Editing a minibinder against a Siphonobacter alanine acetyltransferase

The target is an alanine acetyltransferase from an unclassified Siphonobacter, or possibly one domain of it.

Target sequence: MPYSFDPFPVLTTDRLVLRQLTPDDTEDMFSLRSNPELMKYIPRPLALSSNDALVLIEQMNQRTQEQKSIIWGISLRENPALLGFIGFVNLYPEHFRAEVGYMLHGNFHRKGIIREALNQVIRYGFETMHLHTIEAITDPENIASAAVLTQYGFQQEGHFRENRFFNGKFISQINWTLFRSAFLKTTNQE

Starting binder sequence: DEDLSPEERLERFRKRLARMWKELIRLAEENPNGKDPEIKKEYRKAMRKYLALKAEKYKFKAKNQ

The predicted pose of the binder on its target:
Amino acid sequence: MPYSFDPFPVLTTDRLVLRQLTPDDTEDMFSLRSNPELMKYIPRPLALSSNDALVLIEQMNQRTQEQKSIIWGISLRENPALLGFIGFVNLYPEHFRAEVGYMLHGNFHRKGIIREALNQVIRYGFETMHLHTIEAITDPENIASAAVLTQYGFQQEGHFRENRFFNGKFISQINWTLFRSAFLKTTNQE
Amino acid sequence: DEDLSPEERLERFRKRLARMWKELIRLAEENPNGKDPEIKKEYRKAMRKYLALKAEKYKFKAKNQ
Repeated sequence: MPYSFDPFPVLTTDRLVLRQLTPDDTEDMFSLRSNPELMKYIPRPLALSSNDALVLIEQMNQRTQEQKSIIWGISLRENPALLGFIGFVNLYPEHFRAEVGYMLHGNFHRKGIIREALNQVIRYGFETMHLHTIEAITDPENIASAAVLTQYGFQQEGHFRENRFFNGKFISQINWTLFRSAFLKTTNQE
Repeated sequence: DEDLSPEERLERFRKRLARMWKELIRLAEENPNGKDPEIKKEYRKAMRKYLALKAEKYKFKAKNQ
């Protein structure tokens, strides 16, 4: 049952710190969530003001307190500025399952940052939260995310055509799964 | 202090937060799975102080916009 996220867990890599989002991140969050290019494959409204971003940060932290999700802000070790975020957007503790999601500022794309951060989040999920599976859901046109998930060992388990209505269009979803057993095999060989 | 500009006060916040940030990272890396209860206790204290100071900075910044 219960995931304990108190105190909020900080995760690190050689160059990154994954940490709690705070109201001080509001402007960086707004720059992410108001950008149509970054939001292209995320079926949610663009943020229209800094207040929309603040509300989102508060909602994310409230959901973590309620053990429904946990979202890390991504920063370089030397600079607390928010580069993006990553985490378990939905938790299903009765099923030992969680859905991972992420977003990264365009200036940091293609530098391996998402894979580096994803590795730490997945490790936390399997080793600390004792998940059985981690899933991801992507837009079929989001080739970049598909590449990241495939390279990390996620397997496509479903393609749900036009199962969501957003902005006057029916959109599709691909479901991806990573099993704990696949993670453990990789970890044991390192 | 009353003699500091808003930019100077924000820089003082930044410097204090940077020191606290380094301590949080050190504690997190010493206890990466959270299993050492003494380090977890220190981390909780440090996190509370860090978050309180970030909230203080945020309120100051909002008043000076």

Every structure and binding effect described here is computed, and none is measured.

The first round makes the edit Y58H in the binder's second helix, where the tyrosine rests against target P23. The predicted outcome for binding is a decline. The variant cannot be placed on the target with confidence, so it has no new contacts to read. Histidine is smaller and more polar than tyrosine, and in this setting it may cover the proline less well. The starting design remains the current lead.

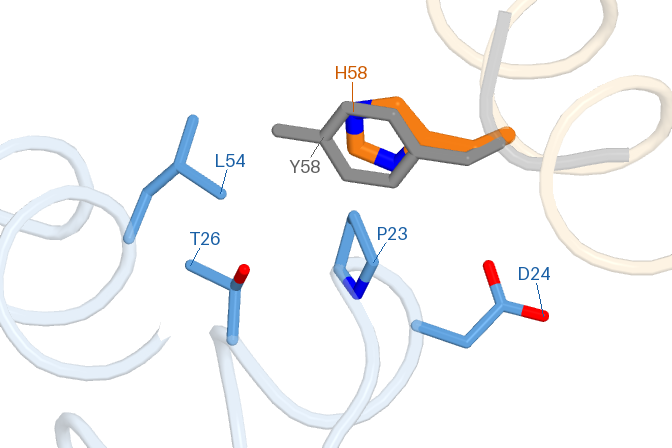
Binder edit Y58H near target P23, D24 and T26, with the old side chain in gray, the new one in orange and target residues in blue. These views use one predicted model apiece and draw its polar contacts as dashes; a bond that most other predictions lack is treated as absent in the text.

Next comes R44F, also in the second helix. The arginine forms a salt bridge with target D6, hydrogen-bonds to its backbone and lies against D6 and P7. Set against the current lead, the prediction is a large regression, with no dependable pose. Phenylalanine offers bulk but neither charge nor a hydrogen-bond donor, which probably leaves the aspartate without a partner.

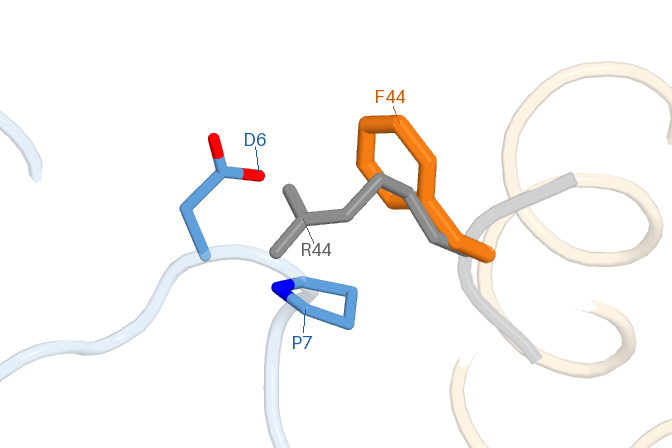
Binder edit R44F beside target D6 and P7.

R44H replaces the same arginine, with its links to target D6 and P7. One would expect this variant to bind more weakly than the current lead, and its placement is uncertain too. Histidine can hydrogen-bond, which may explain why it costs less than phenylalanine, but it is short and mostly neutral. Both results suggest that D6 favors a long, positive neighbor.

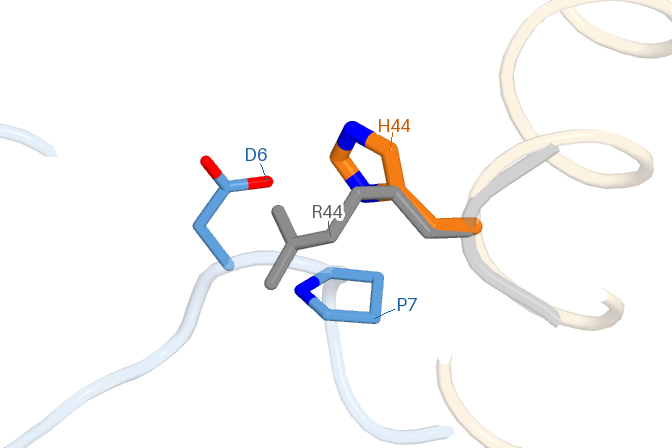
Binder edit R44H beside target D6 and P7.

The next edit, E29L, is in the first helix. The glutamate touches and hydrogen-bonds to target T12 and makes a salt bridge with target R77. The computed outcome is a steep decline, and no trustworthy pose emerges. Leucine can make neither polar interaction, the likely reason for the loss.

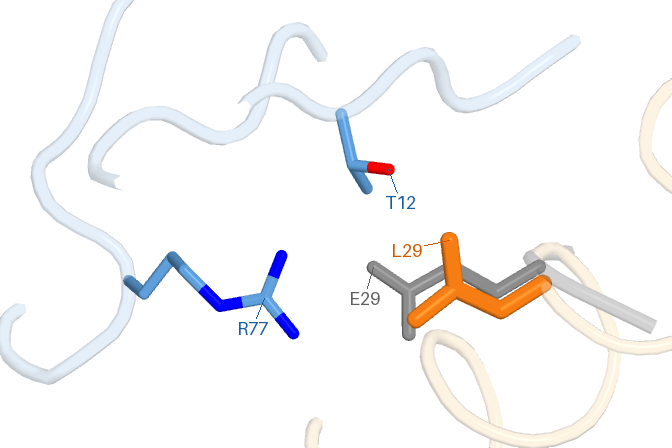
Binder edit E29L, overlaid on the earlier design's pose, with target T12 and R77.

One round combines N33R, R44Q, K54Q and Y58A. Binder N33 sits in a loop with no lasting target contact, R44 pairs with target D6, K54 touches target T22 and pairs with D24, and Y58 covers target P23. The prediction shows a large regression from the current lead, without a reliable pose. Losing positive partners for both aspartates along with the ring over the proline is a plausible cause, though no single edit can be blamed.

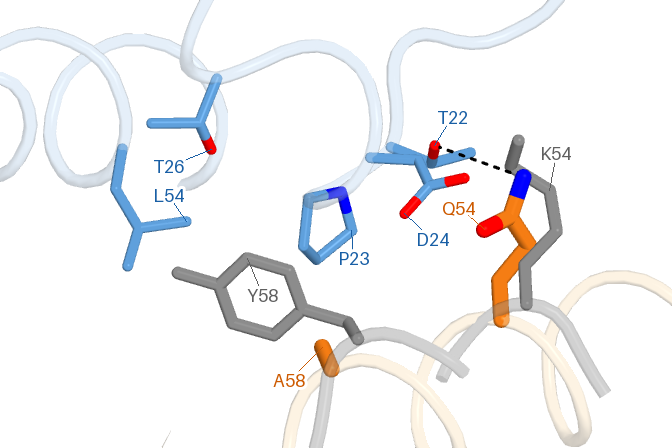
Binder edits K54Q and Y58A near target T22, P23 and D24.

L24V changes a first-helix leucine that makes no steady contact with the target. One would expect the variant to bind much more tightly, and it becomes the current lead. The valine only grazes target V10, too little to explain so large an effect. A shorter side chain may let the helix settle better against the target, but that is conjecture.

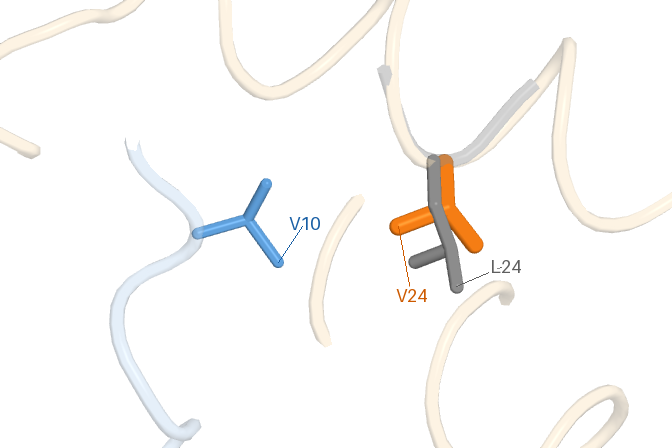
Binder edit L24V near target V10.

With V24 in place, the next edit is W21Q. This first-helix tryptophan lies against V17 and R19 on a target strand. The predicted outcome is an improvement, so Q21 joins the current lead. The glutamine keeps contact with V17, reaches P80 and hydrogen-bonds to the backbone of target L76 and R77. Binder R14 and L17 now touch P80 as well, and V24 sits more firmly on V10, although binder K54 loses its salt bridge to D24. A slim amide seems to suit this spot because it can satisfy exposed backbone groups while letting its neighbors approach.

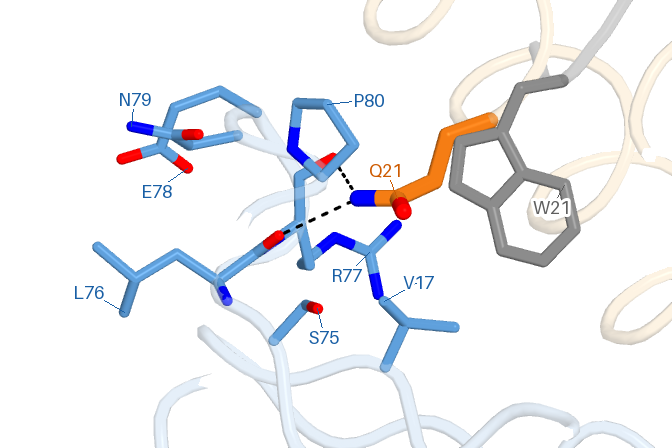
Binder edit W21Q among target V17, L76, R77 and P80.

The following round brings P6V, Y50F, K57H and Y58H together. Binder P6 has no regular target contact, Y50 brushes target R19 and P80, K57 makes a salt bridge with target D24, and Y58 leans on P23 and D24. The prediction is an improvement on the current lead, and all four edits are carried forward.

Neither V6 nor F50 holds a steady contact. H57 hydrogen-bonds to target D24, while H58 touches P23 and D24, bonds to the backbone of P23 and uses its own backbone to bond to D24. Binder K61 gains a hydrogen bond to the D24 backbone, and R14 leaves P80. This polar network may account for the gain, but the credit cannot be divided. Notice that Y58H alone was unfavorable in the starting design: an edit's effect can depend on the sequence around it.

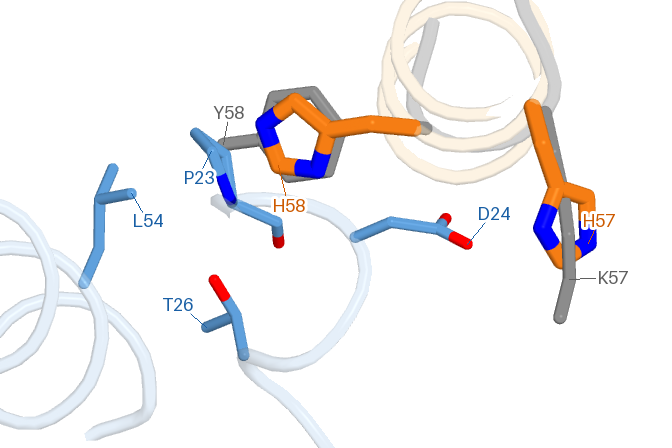
Binder edits Y58H and K57H near target P23, D24 and T26.

Now V24F, I25Y, R44D and H57N are tried together. Binder V24 contacts target V10, I25 nestles against T12, V17 and R77, R44 pairs with D6, and H57 bonds to D24. One would expect far weaker binding than with the current lead, and the variant finds no convincing pose. The aromatic rings may crowd the first helix's contact face, and D44 would put a negative charge beside D6, but these effects cannot be separated.

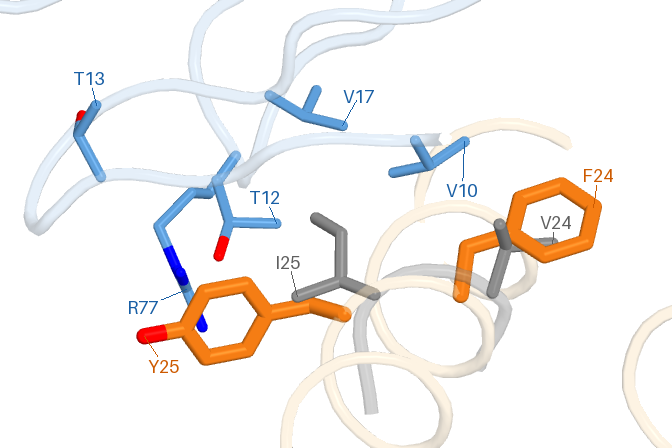
Binder edits I25Y and V24F, overlaid on the earlier design's pose, near target V10, T12, V17 and R77.

K54A shortens a second-helix lysine that touches target T22 and D24 and lies near the like charge of target R19. The computed outcome is a decline. Alanine still touches T22 and D24, and binder F50 now meets R19, but H58 loses its backbone bond to D24 and K61 its salt bridge to target E27. The lysine may help position this end of the helix, a benefit that apparently outweighs any repulsion.

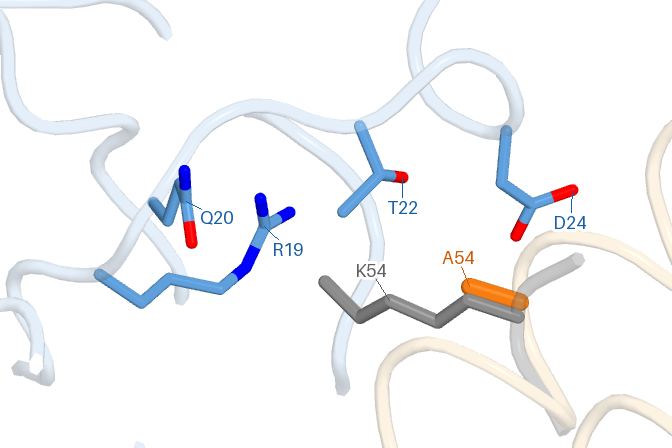
Binder edit K54A near target R19, T22 and D24.

Another round joins Q21E, V24W, E29W and K54Q. Binder Q21 bonds to the backbone of target L76 and R77, V24 meets V10, E29 engages T12 and R77, and K54 rests on T22 and D24. Against the current lead, the prediction is a severe regression, with the pose left unresolved. Glutamate lacks glutamine's side-chain donor, and the tryptophans add bulk while removing a salt bridge. Any of these, or the loss of the lysine, could contribute.

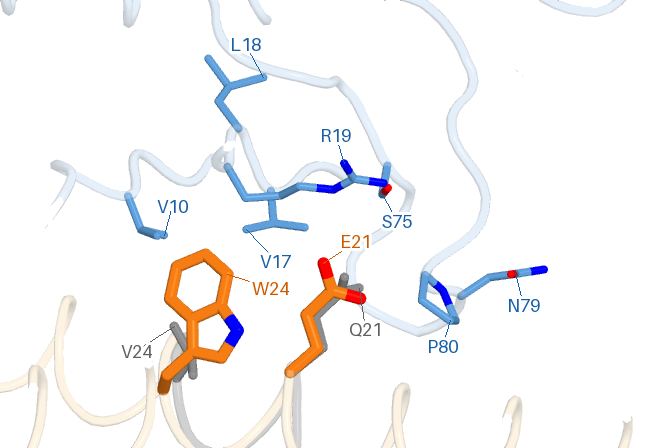
Binder edits Q21E and V24W, overlaid on the earlier design's pose, near target V10, V17, R19 and P80.

M47Q alters a second-helix methionine in faint contact with target F8 and V10. One would expect the variant to bind about as tightly as the current lead, which keeps M47. The glutamine does hydrogen-bond to the backbone of F8. That bond may merely replace one to water, a reminder that an added contact need not be a net gain.

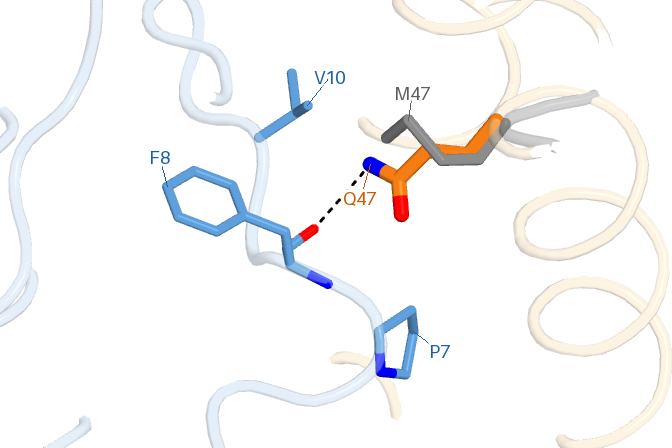
Binder edit M47Q near target P7, F8 and V10.

A18G, I25T, L51Q and K54L arrive as a group. Binder A18 skims target E78 and P80, I25 sits against T12, V17 and R77, L51 grazes Q20 and T22, and K54 touches T22 and D24. The predicted outcome is a sharp decline, and the variant cannot be docked reliably. Glycine tends to loosen a helix, threonine offers less nonpolar surface than isoleucine, and the lysine is gone again, so several explanations remain open.

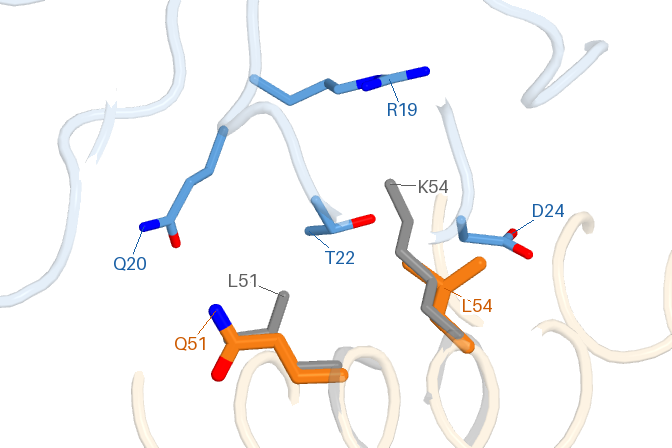
Binder edits K54L and L51Q, overlaid on the earlier design's pose, near target R19, Q20, T22 and D24.

L51M changes just that leucine, with its light contact to target Q20 and T22. The prediction shows essentially no change from the current lead, and L51 stays. Methionine lies more fully against T22, but exchanging similar nonpolar side chains at the margin of the interface seems to matter little.

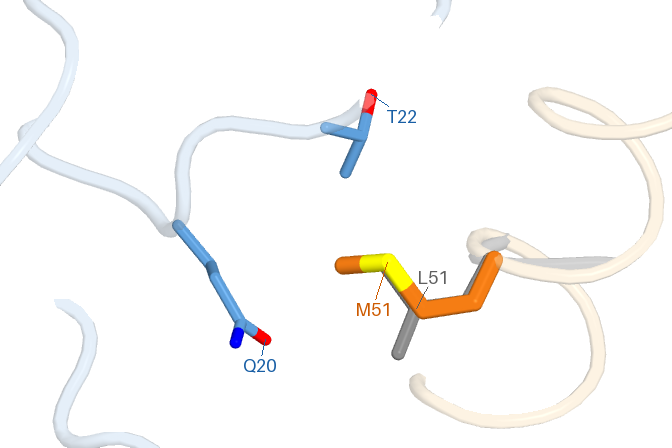
Binder edit L51M beside target Q20 and T22.

A62R replaces an alanine late in the second helix that has no steady target contact. One would expect about the same binding, and the edit is not kept. The arginine finds no lasting partner either, so its charge presumably has little to act on.

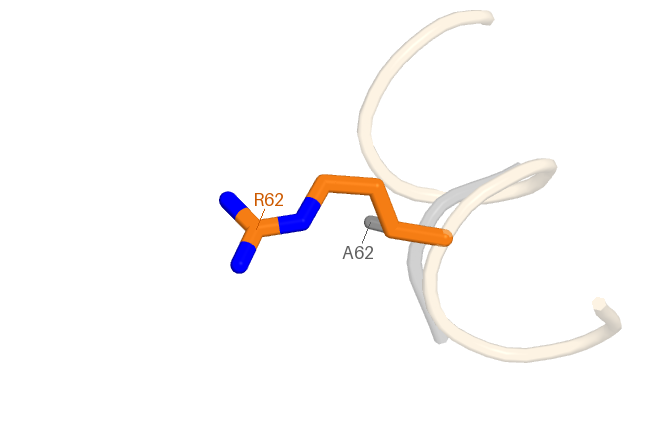
Binder edit A62R, with no target residue close enough to draw.

K61F edits the neighboring lysine, which forms salt bridges with target D24 and E27 and bonds to the D24 backbone. The computed outcome is a large decline. Phenylalanine makes no steady target contact, and the losses reach the first helix: binder L17 leaves P80, while Q21 loses V17 and its bond to L76. The lysine's hold on the acidic pair probably helps seat the whole binder.

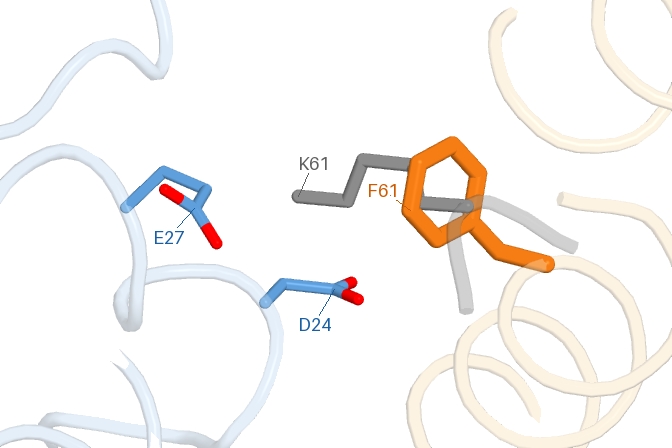
Binder edit K61F near target D24 and E27.

Q21E, A28R, L51Y and H57M make up another round. Binder Q21 bonds to the backbone of target L76 and R77, A28 sits on V10, L51 brushes Q20 and T22, and H57 bonds to D24. The prediction is a major regression from the current lead, with no credible pose. Polar bonds at 21 and 57 are put at risk, and arginine may not fit where alanine meets V10. Q21E has appeared in two unfavorable groups, which casts suspicion on it without isolating it.

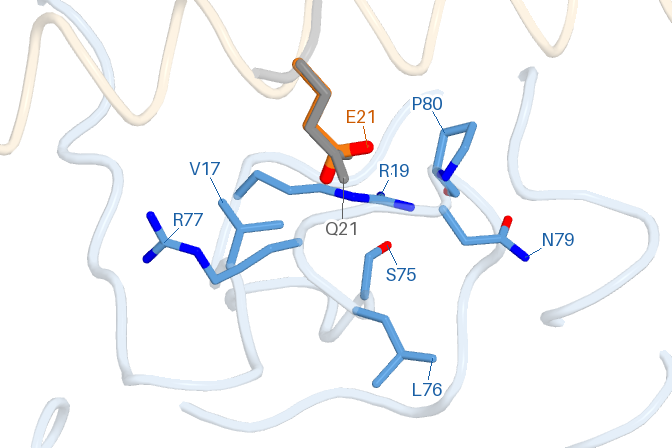
Binder edit Q21E, overlaid on the earlier design's pose, near target V17, L76, R77 and P80.

E56A removes a second-helix glutamate with no consistent target contact. One would expect this variant to bind about as well as the current lead, which is left unchanged. The alanine also makes no steady contact, suggesting that the position lies outside the interface.

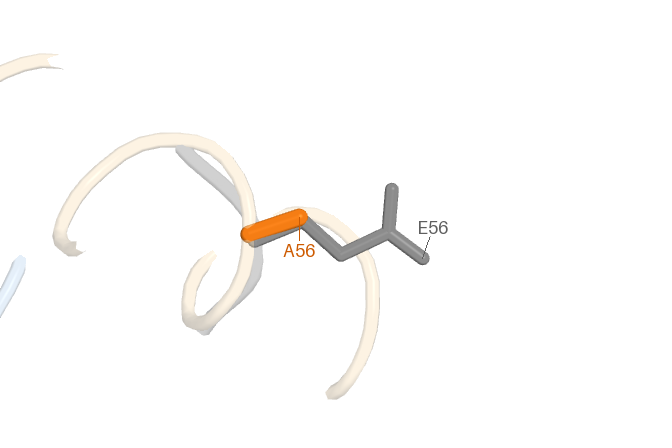
Binder edit E56A, with no target residue close enough to draw.

The best design overall carries P6V, W21Q, L24V, Y50F, K57H and Y58H. It is predicted to bind far better than the starting design, and its interface is modelled with confidence.

Final binder sequence: DEDLSVEERLERFRKRLARMQKEVIRLAEENPNGKDPEIKKEYRKAMRKFLALKAEHHKFKAKNQ

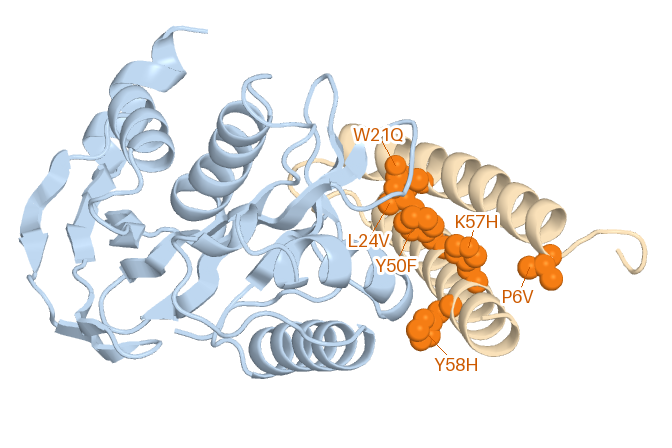
The final complex, with the target in pale blue, the binder in pale orange and side chains that differ from the start as orange spheres.

On the binder's first helix, the predictions favor glutamine at 21 to bond with the backbone of target L76 and R77, and glutamate at 29 for T12 and R77. Between them lie compact nonpolar residues: V24 and A28 against target V10, and I25 against T12 and V17. Binder L17 adds a contact with P80.

On the second helix, they favor arginine at 44 for target D6, and lysine at 61 for D24 and E27. Lysine at 54 is preferred over alanine despite nearby R19, and histidines at 57 and 58, supported only as part of a group, bond around target P23 and D24. Binder K40 and Y43 contact P7, with Y43 also bonding to the backbone of F8 and V10, though neither was varied.

The clearest thing to avoid is trading the charge at 29, 44 or 61 for a hydrophobic side chain. Bulky residues at 24, 25 and 28 and an acid at 21 also look risky, with the evidence coming mainly from combined edits. Positions 47, 51, 56 and 62 accept the single edits tried, with little predicted gain or loss.